Designing a minibinder against an interleukin-15-like protein

The target is interleukin-15-like isoform X1 from Anoplopoma fimbria.

Target sequence: MLRGRLSPASLYLCLVCLLGLPTQPAAKPCRTEDLLTRLNKTIINTTLQDLTSRLYTPTREDFQQKCPRSTLRCLSAEIHVLFEEWKTITVQAPGELRMKSMLEKLQLYFSEKEPMCRKCELLQEKNAEEFLKQLHEIIQMANMICSKDF

Starting binder: SPDTYKVLMRIRDVDGDEIDKFFYAETVEEIVANIREYIQMYDVAEIILDIETPDGETATIRLIAEEPLSDDDTLPLVIEQDGREARVTIQN

In silico complex, binder last:
Amino acid sequence: MLRGRLSPASLYLCLVCLLGLPTQPAAKPCRTEDLLTRLNKTIINTTLQDLTSRLYTPTREDFQQKCPRSTLRCLSAEIHVLFEEWKTITVQAPGELRMKSMLEKLQLYFSEKEPMCRKCELLQEKNAEEFLKQLHEIIQMANMICSKDF
Amino acid sequence: SPDTYKVLMRIRDVDGDEIDKFFYAETVEEIVANIREYIQMYDVAEIILDIETPDGETATIRLIAEEPLSDDDTLPLVIEQDGREARVTIQN
């Protein structure tokens, strides 16, 4: 690991090299702060009112009881649907990239063994605002779990 | 600590919002970890690093996102100092 007394030119080269390295594989941490920050910004965006998507929306019980991983996978897929519509109505749509990635990484924290989970397309459909508020609640629940385990 | 890097990281997101963070780092790896953390939190358009080395020398390094709203899990950056450029693609 690089320490101390690099010249400015050596600092630049070191920084470029380190940014180009793949991220260190770590235990898949249960990180929710980034998701909550992005969700809060998304929910207050005024163009949300113009969306017409109907989105499969898991319940809190789907997440809490048996199927946290399947729930997060469904939410990640529906986020893609929502943001594809959002891009058609404004060039200033919120970025999907990191929210979807963070949901997928959060899935890895939870057990792969999930018997008897409902398929995403069997869930109730909700509008964009209801969907995002439910997603926010589910991520808050994940945050409580993360706080206990860390 | 006098044996650390002193870093002012100024971040501009795609909406034009700015965030400043000042921190100390013992290593360049710590500086990179801070950069990666903020790229995860925000849709970054630009980061300007003003760094004072432990020897008191200064550097300004700019990181510019070429496609900050891309749907990919990657972020292409141009990293610039004093007319030098390098291109790096970060995995999120």

All structures and outcomes here are computed predictions, and none comes from a measurement of affinity.

The first candidate is D73E/Q81D. Binder Asp73, in a loop, has no lasting target contact, while Gln81 in strand 5 hydrogen-bonds to the backbone of target Pro8 and rests against target Tyr12. According to the structural model, the pair decreases binding. No reliable complex emerges, possibly because a carboxylate suits neither a backbone carbonyl nor an aromatic neighbor. The starting design remains the running best.

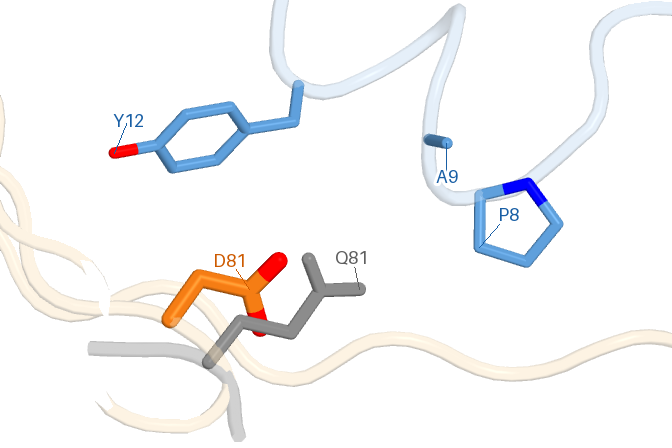
Q81D beside target Pro8, Ala9 and Tyr12, with the old side chain gray, the new one orange and target residues blue. Throughout, dashed lines are the polar contacts of just the one model drawn; the text goes by what most predictions agree on, which may be fewer bonds.

D73E/Q81N changes the same uninvolved loop residue and the same neighbor of target Pro8 and Tyr12. Upon these substitutions, the complex is predicted to form about as readily, and they are not kept. Glu73 forms a salt bridge with target Lys105, and Asn81 still touches Tyr12 but lacks the hydrogen bond. These two candidates differ only at position 81, which suggests that negative charge there caused the earlier loss.

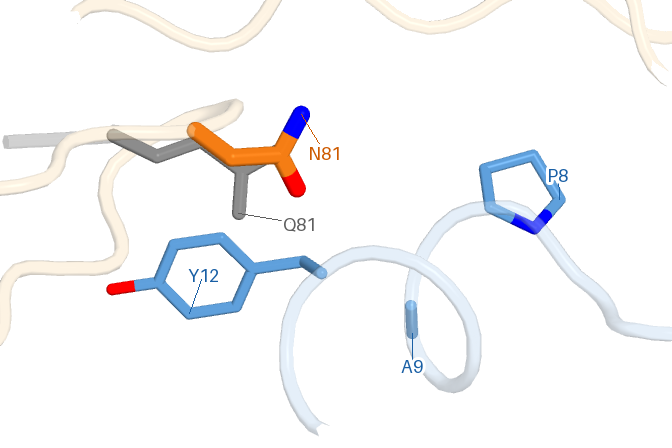
Q81N beside target Pro8, Ala9 and Tyr12.

I79V shortens a strand 5 residue that touches target Tyr12, Leu15 and Val16. The computed verdict is essentially unchanged binding, so Ile79 stays. Valine loses Leu15 but keeps the other contacts, including a hydrogen bond from its backbone to Tyr12, which apparently suffices.

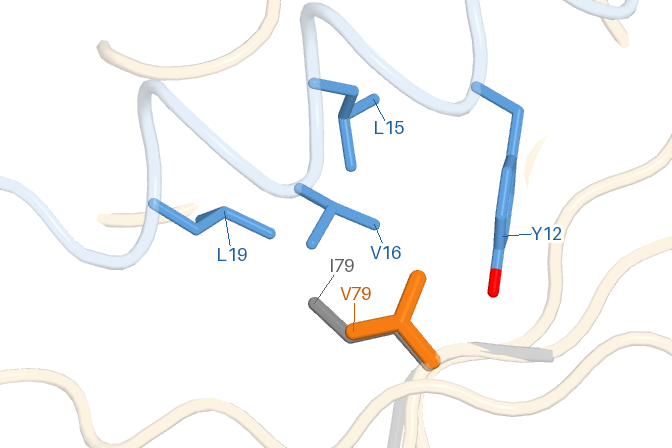
I79V with target Tyr12, Leu15, Val16 and Leu19.

R36F/E57S alters helix 1 and strand 4. Binder Arg36 hydrogen-bonds to the target backbone at Leu18, Leu19 and Leu21, and Glu57 lies against target Pro8. The pair seems to hurt predicted binding and is dropped. The binder cannot be placed with confidence. Phenylalanine's inability to donate those hydrogen bonds is a plausible cause, though neither substitution is tested alone.

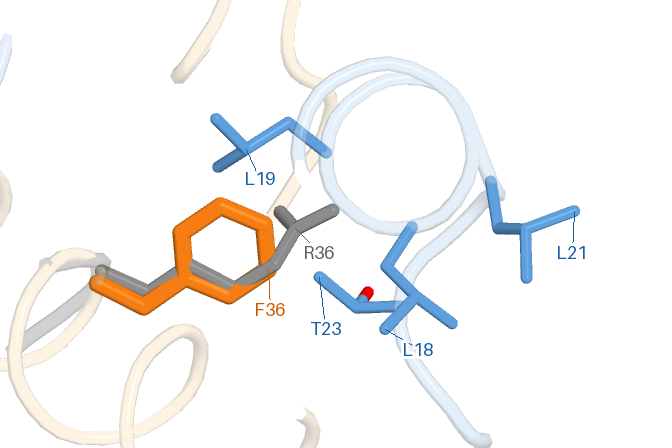
R36F laid onto the earlier design's pose, with target Leu18, Leu19, Leu21 and Thr23.

R84L replaces a strand 6 arginine lying against target Tyr12. If the binder undergoes this substitution, its complex is expected to form about as readily. Leucine also meets the ring and hydrogen-bonds to Tyr12 through its backbone, so the positive charge appears dispensable. The running best stays as it is.

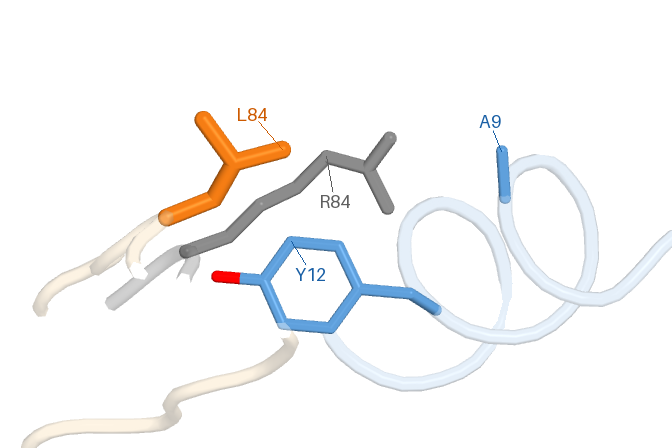
R84L near target Ala9 and Tyr12.

D72W enlarges a loop residue with no persistent target contact. This candidate's modelled binding is on par with that of the running best, and it is set aside. Trp72 reaches target Lys105, but a contact with a flexible lysine may be worth little.

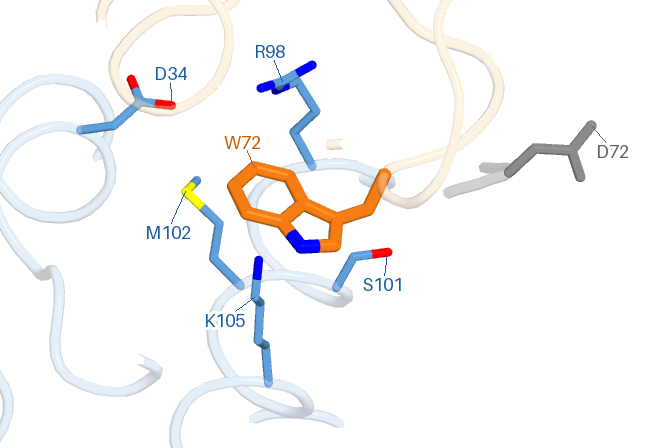
D72W with the old binder laid onto the new pose, near target Arg98, Met102 and Lys105.

D13Y changes a strand 1 residue that also lacks a steady partner. According to the structural model, it leaves binding largely unaffected, and Asp13 stays. Tyr13 lies against target Arg98 and hydrogen-bonds to it. The contacts do not explain why this brings no gain.

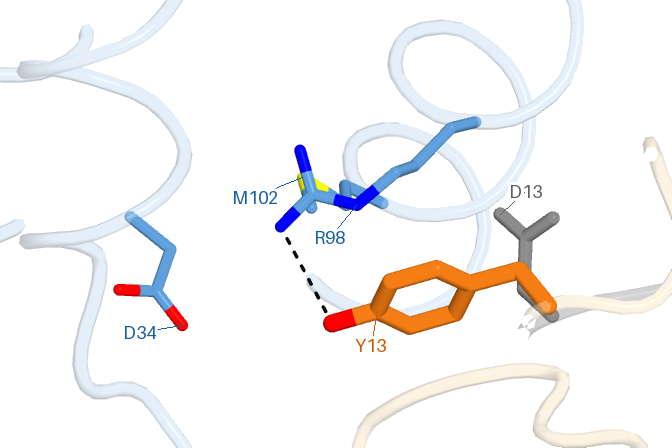
D13Y with the old binder laid onto the new pose, near target Asp34, Arg98 and Met102.

E37Y replaces a helix 1 glutamate that only grazes target Arg31. Upon this substitution, the complex is predicted to form more readily, and the candidate becomes the running best. Tyr37 sits against target Pro29. Binder Asp17 and Lys21 gain salt bridges to target Lys41 and Glu33, respectively, while binder Asp55 loses its bridge to target Arg5. The ring probably suits the proline, and removing a negative charge near Glu33 may also help.

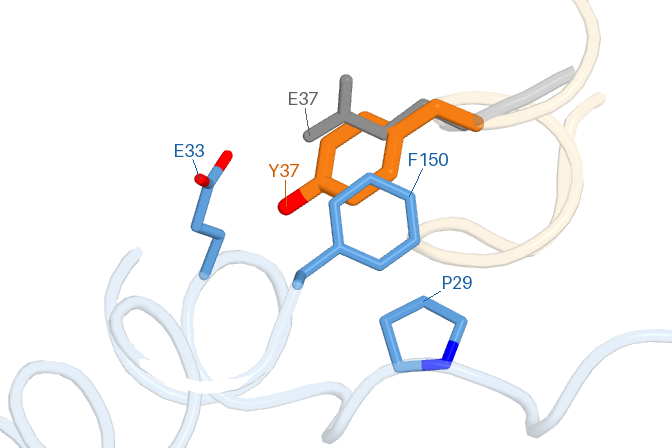
E37Y with the old binder laid onto the new pose, near target Pro29, Glu33 and Phe150.

D43N/P54A changes two loop residues. Binder Asp43 forms salt bridges with target Arg31 and Arg98, close to the like-charged Asp34, and binder Pro54 touches target Gly4. The predicted verdict is reduced binding, so neither is kept. Asn43 merely brushes target Leu97, although Ala54 gains a backbone hydrogen bond with Gly4. The lost charge pairing may be responsible, but the two effects cannot be separated.

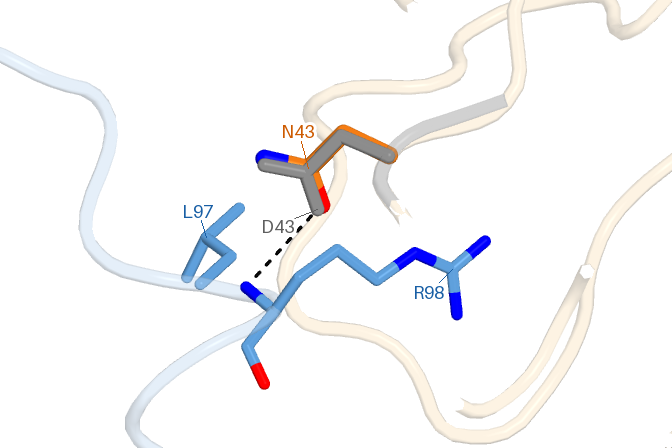
D43N with the old binder laid onto the new pose, near target Leu97 and Arg98.

R84P returns to the strand 6 arginine beside target Tyr12. In the prediction it seems to hurt binding severely, and it is discarded. No dependable pose is found. Since leucine is tolerated here, the likely problem is proline itself, which lacks an amide hydrogen and can distort a strand.

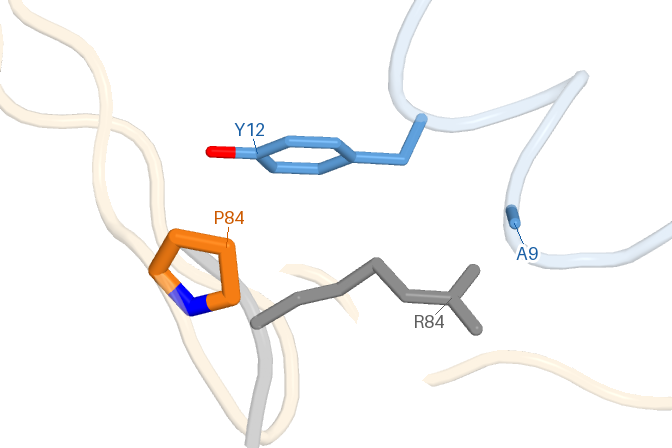
R84P near target Ala9 and Tyr12.

V28S/I31N alters helix 1, where Val28 nestles among target Leu11, Cys14, Leu15 and Leu18, and Ile31 just reaches Leu15. If the binder undergoes both substitutions, its complex is expected to form far less readily, and they are dropped. The model settles on no clear arrangement. Polar side chains probably suit this greasy surface poorly and may also unsettle the binder's fold, though each one's share is unknown.

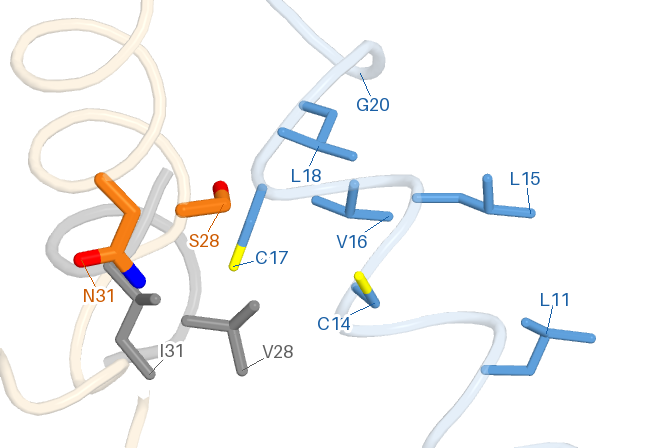
V28S/I31N with target Leu11, Cys14, Leu15 and Leu18.

L63F enlarges a strand 4 residue in marginal contact with target Leu19. Its computed binding is comparable to that of the running best, so Leu63 stays. Phe63 meets Leu19 more fully, but binder Ile35 and Ile79 lose target Leu15, among other shifts. Gains and losses may cancel.

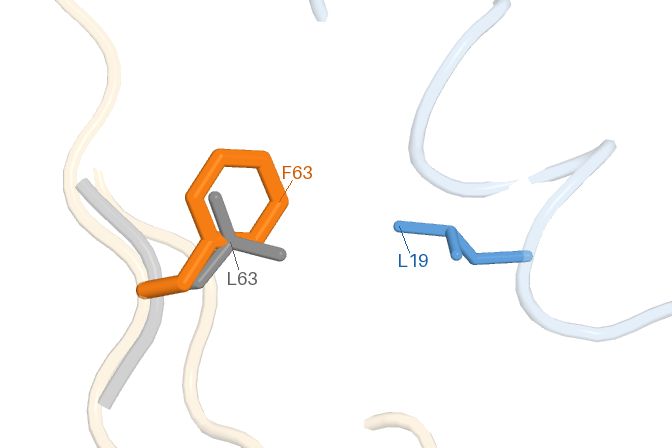
L63F beside target Leu19.

K21R/I31A changes the strand 2 lysine paired with target Glu33 and the helix 1 isoleucine at the edge of target Leu15. According to the structural model, the pair decreases binding, and it is not carried forward. Neither new residue holds a target contact, and binder Val28 and Ile35 lose Leu15. Ile31 may brace the helix, but the missing salt bridge could equally matter.

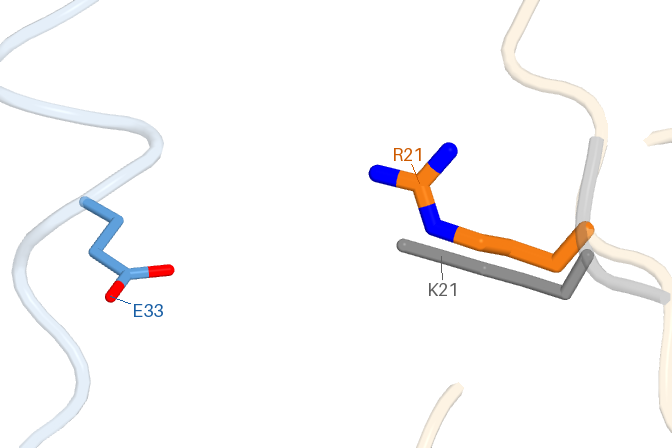
K21R near target Glu33.

M41Q replaces a helix 1 methionine lying against target Pro29, Cys30, Arg31 and Glu33, with its backbone hydrogen-bonded to Arg31. Upon this substitution, the complex is predicted to form far more readily, and M41Q joins E37Y in the running best. Gln41 keeps that bond and adds others to the target backbone at Cys30, Thr32 and Glu33. Binder Gln40 and Tyr42 also gain hydrogen bonds, to target Pro29 and Thr37. The amide likely satisfies backbone groups that methionine could only cover.

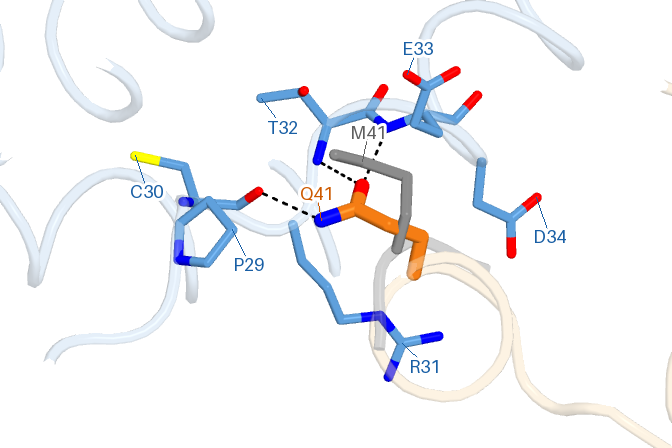
M41Q with the target stretch from Pro29 to Asp34.

Q81Y revisits the strand 5 glutamine that bonds to the backbone of target Pro8 and touches Tyr12. The modelled verdict is about the same binding, and Gln81 stays. Tyr81 covers target Pro8, Ala9 and Tyr12, perhaps making up in packing for the lost hydrogen bond.

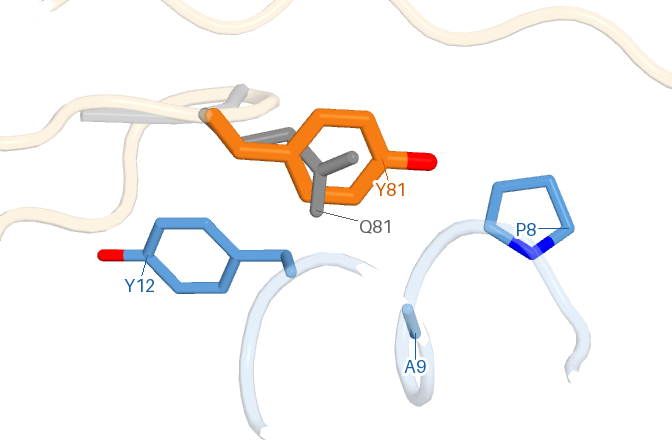
Q81Y beside target Pro8, Ala9 and Tyr12.

Y37W/L69K changes binder Tyr37, which now touches target Pro29 and hydrogen-bonds to Glu33, and binder Leu69, a loop residue without a steady partner. The pair seems to help predicted binding, and both substitutions are kept. Trp37 retains the Glu33 bond and trades Pro29 for target Cys146, Ser147 and Phe150. Lys69 makes no lasting contact, so the larger ring is the likelier cause, although no candidate isolates it.

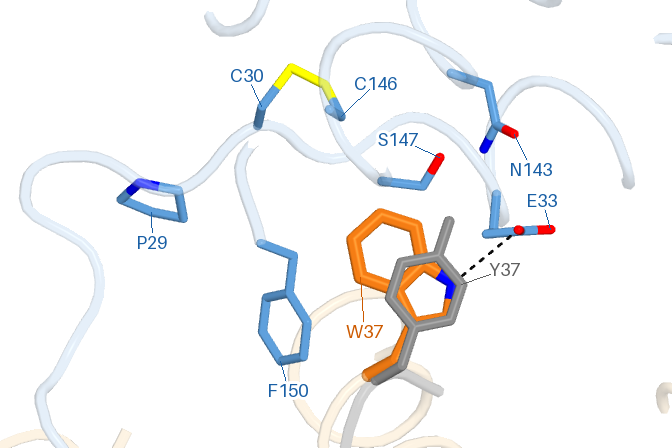
Y37W with target Pro29, Glu33, Cys146, Ser147 and Phe150.

The overall best design carries E37W/M41Q/L69K relative to the start. It is predicted to bind far better, and its interface is modelled with confidence.

Final binder: SPDTYKVLMRIRDVDGDEIDKFFYAETVEEIVANIRWYIQQYDVAEIILDIETPDGETATIRLIAEEPKSDDDTLPLVIEQDGREARVTIQN

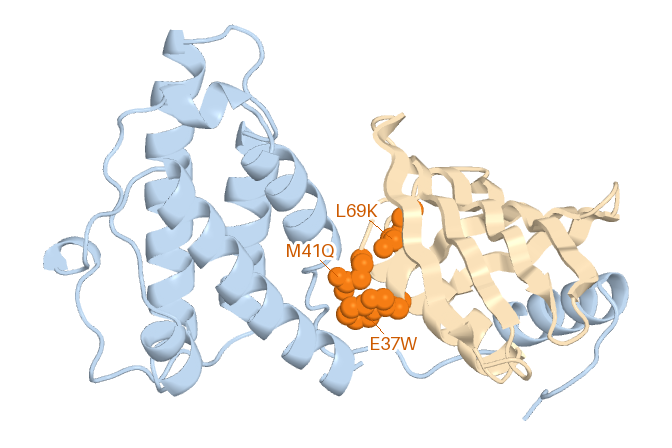
The whole final complex, with the target pale blue, the binder pale orange and the side chains that differ from the start as orange spheres.

The predictions favor a binder that covers the target helix from Pro8 to Leu19 with nonpolar side chains, notably at binder positions 28, 32, 35 and 79, while binder Arg36 donates hydrogen bonds to the backbone at that helix's end. The gains center on a second patch, around target Pro29 to Glu33. There the model prefers glutamine at binder position 41 to engage the backbone, and a hydrogen-bonding aromatic at 37, where tryptophan also reaches target Phe150. Binder Lys21 and Asp43 supply opposite charges for target Glu33 and Arg31.

The predictions disfavor proline at binder position 84 and aspartate at 81, although both sites accept some other residues. Paired substitutions also caution against polar residues at 28 and 31, shrinking Ile31, and replacing Lys21, Arg36 or Asp43. Extra aromatic bulk at 13, 63, 72 or 81 adds local contacts without a predicted gain in binding.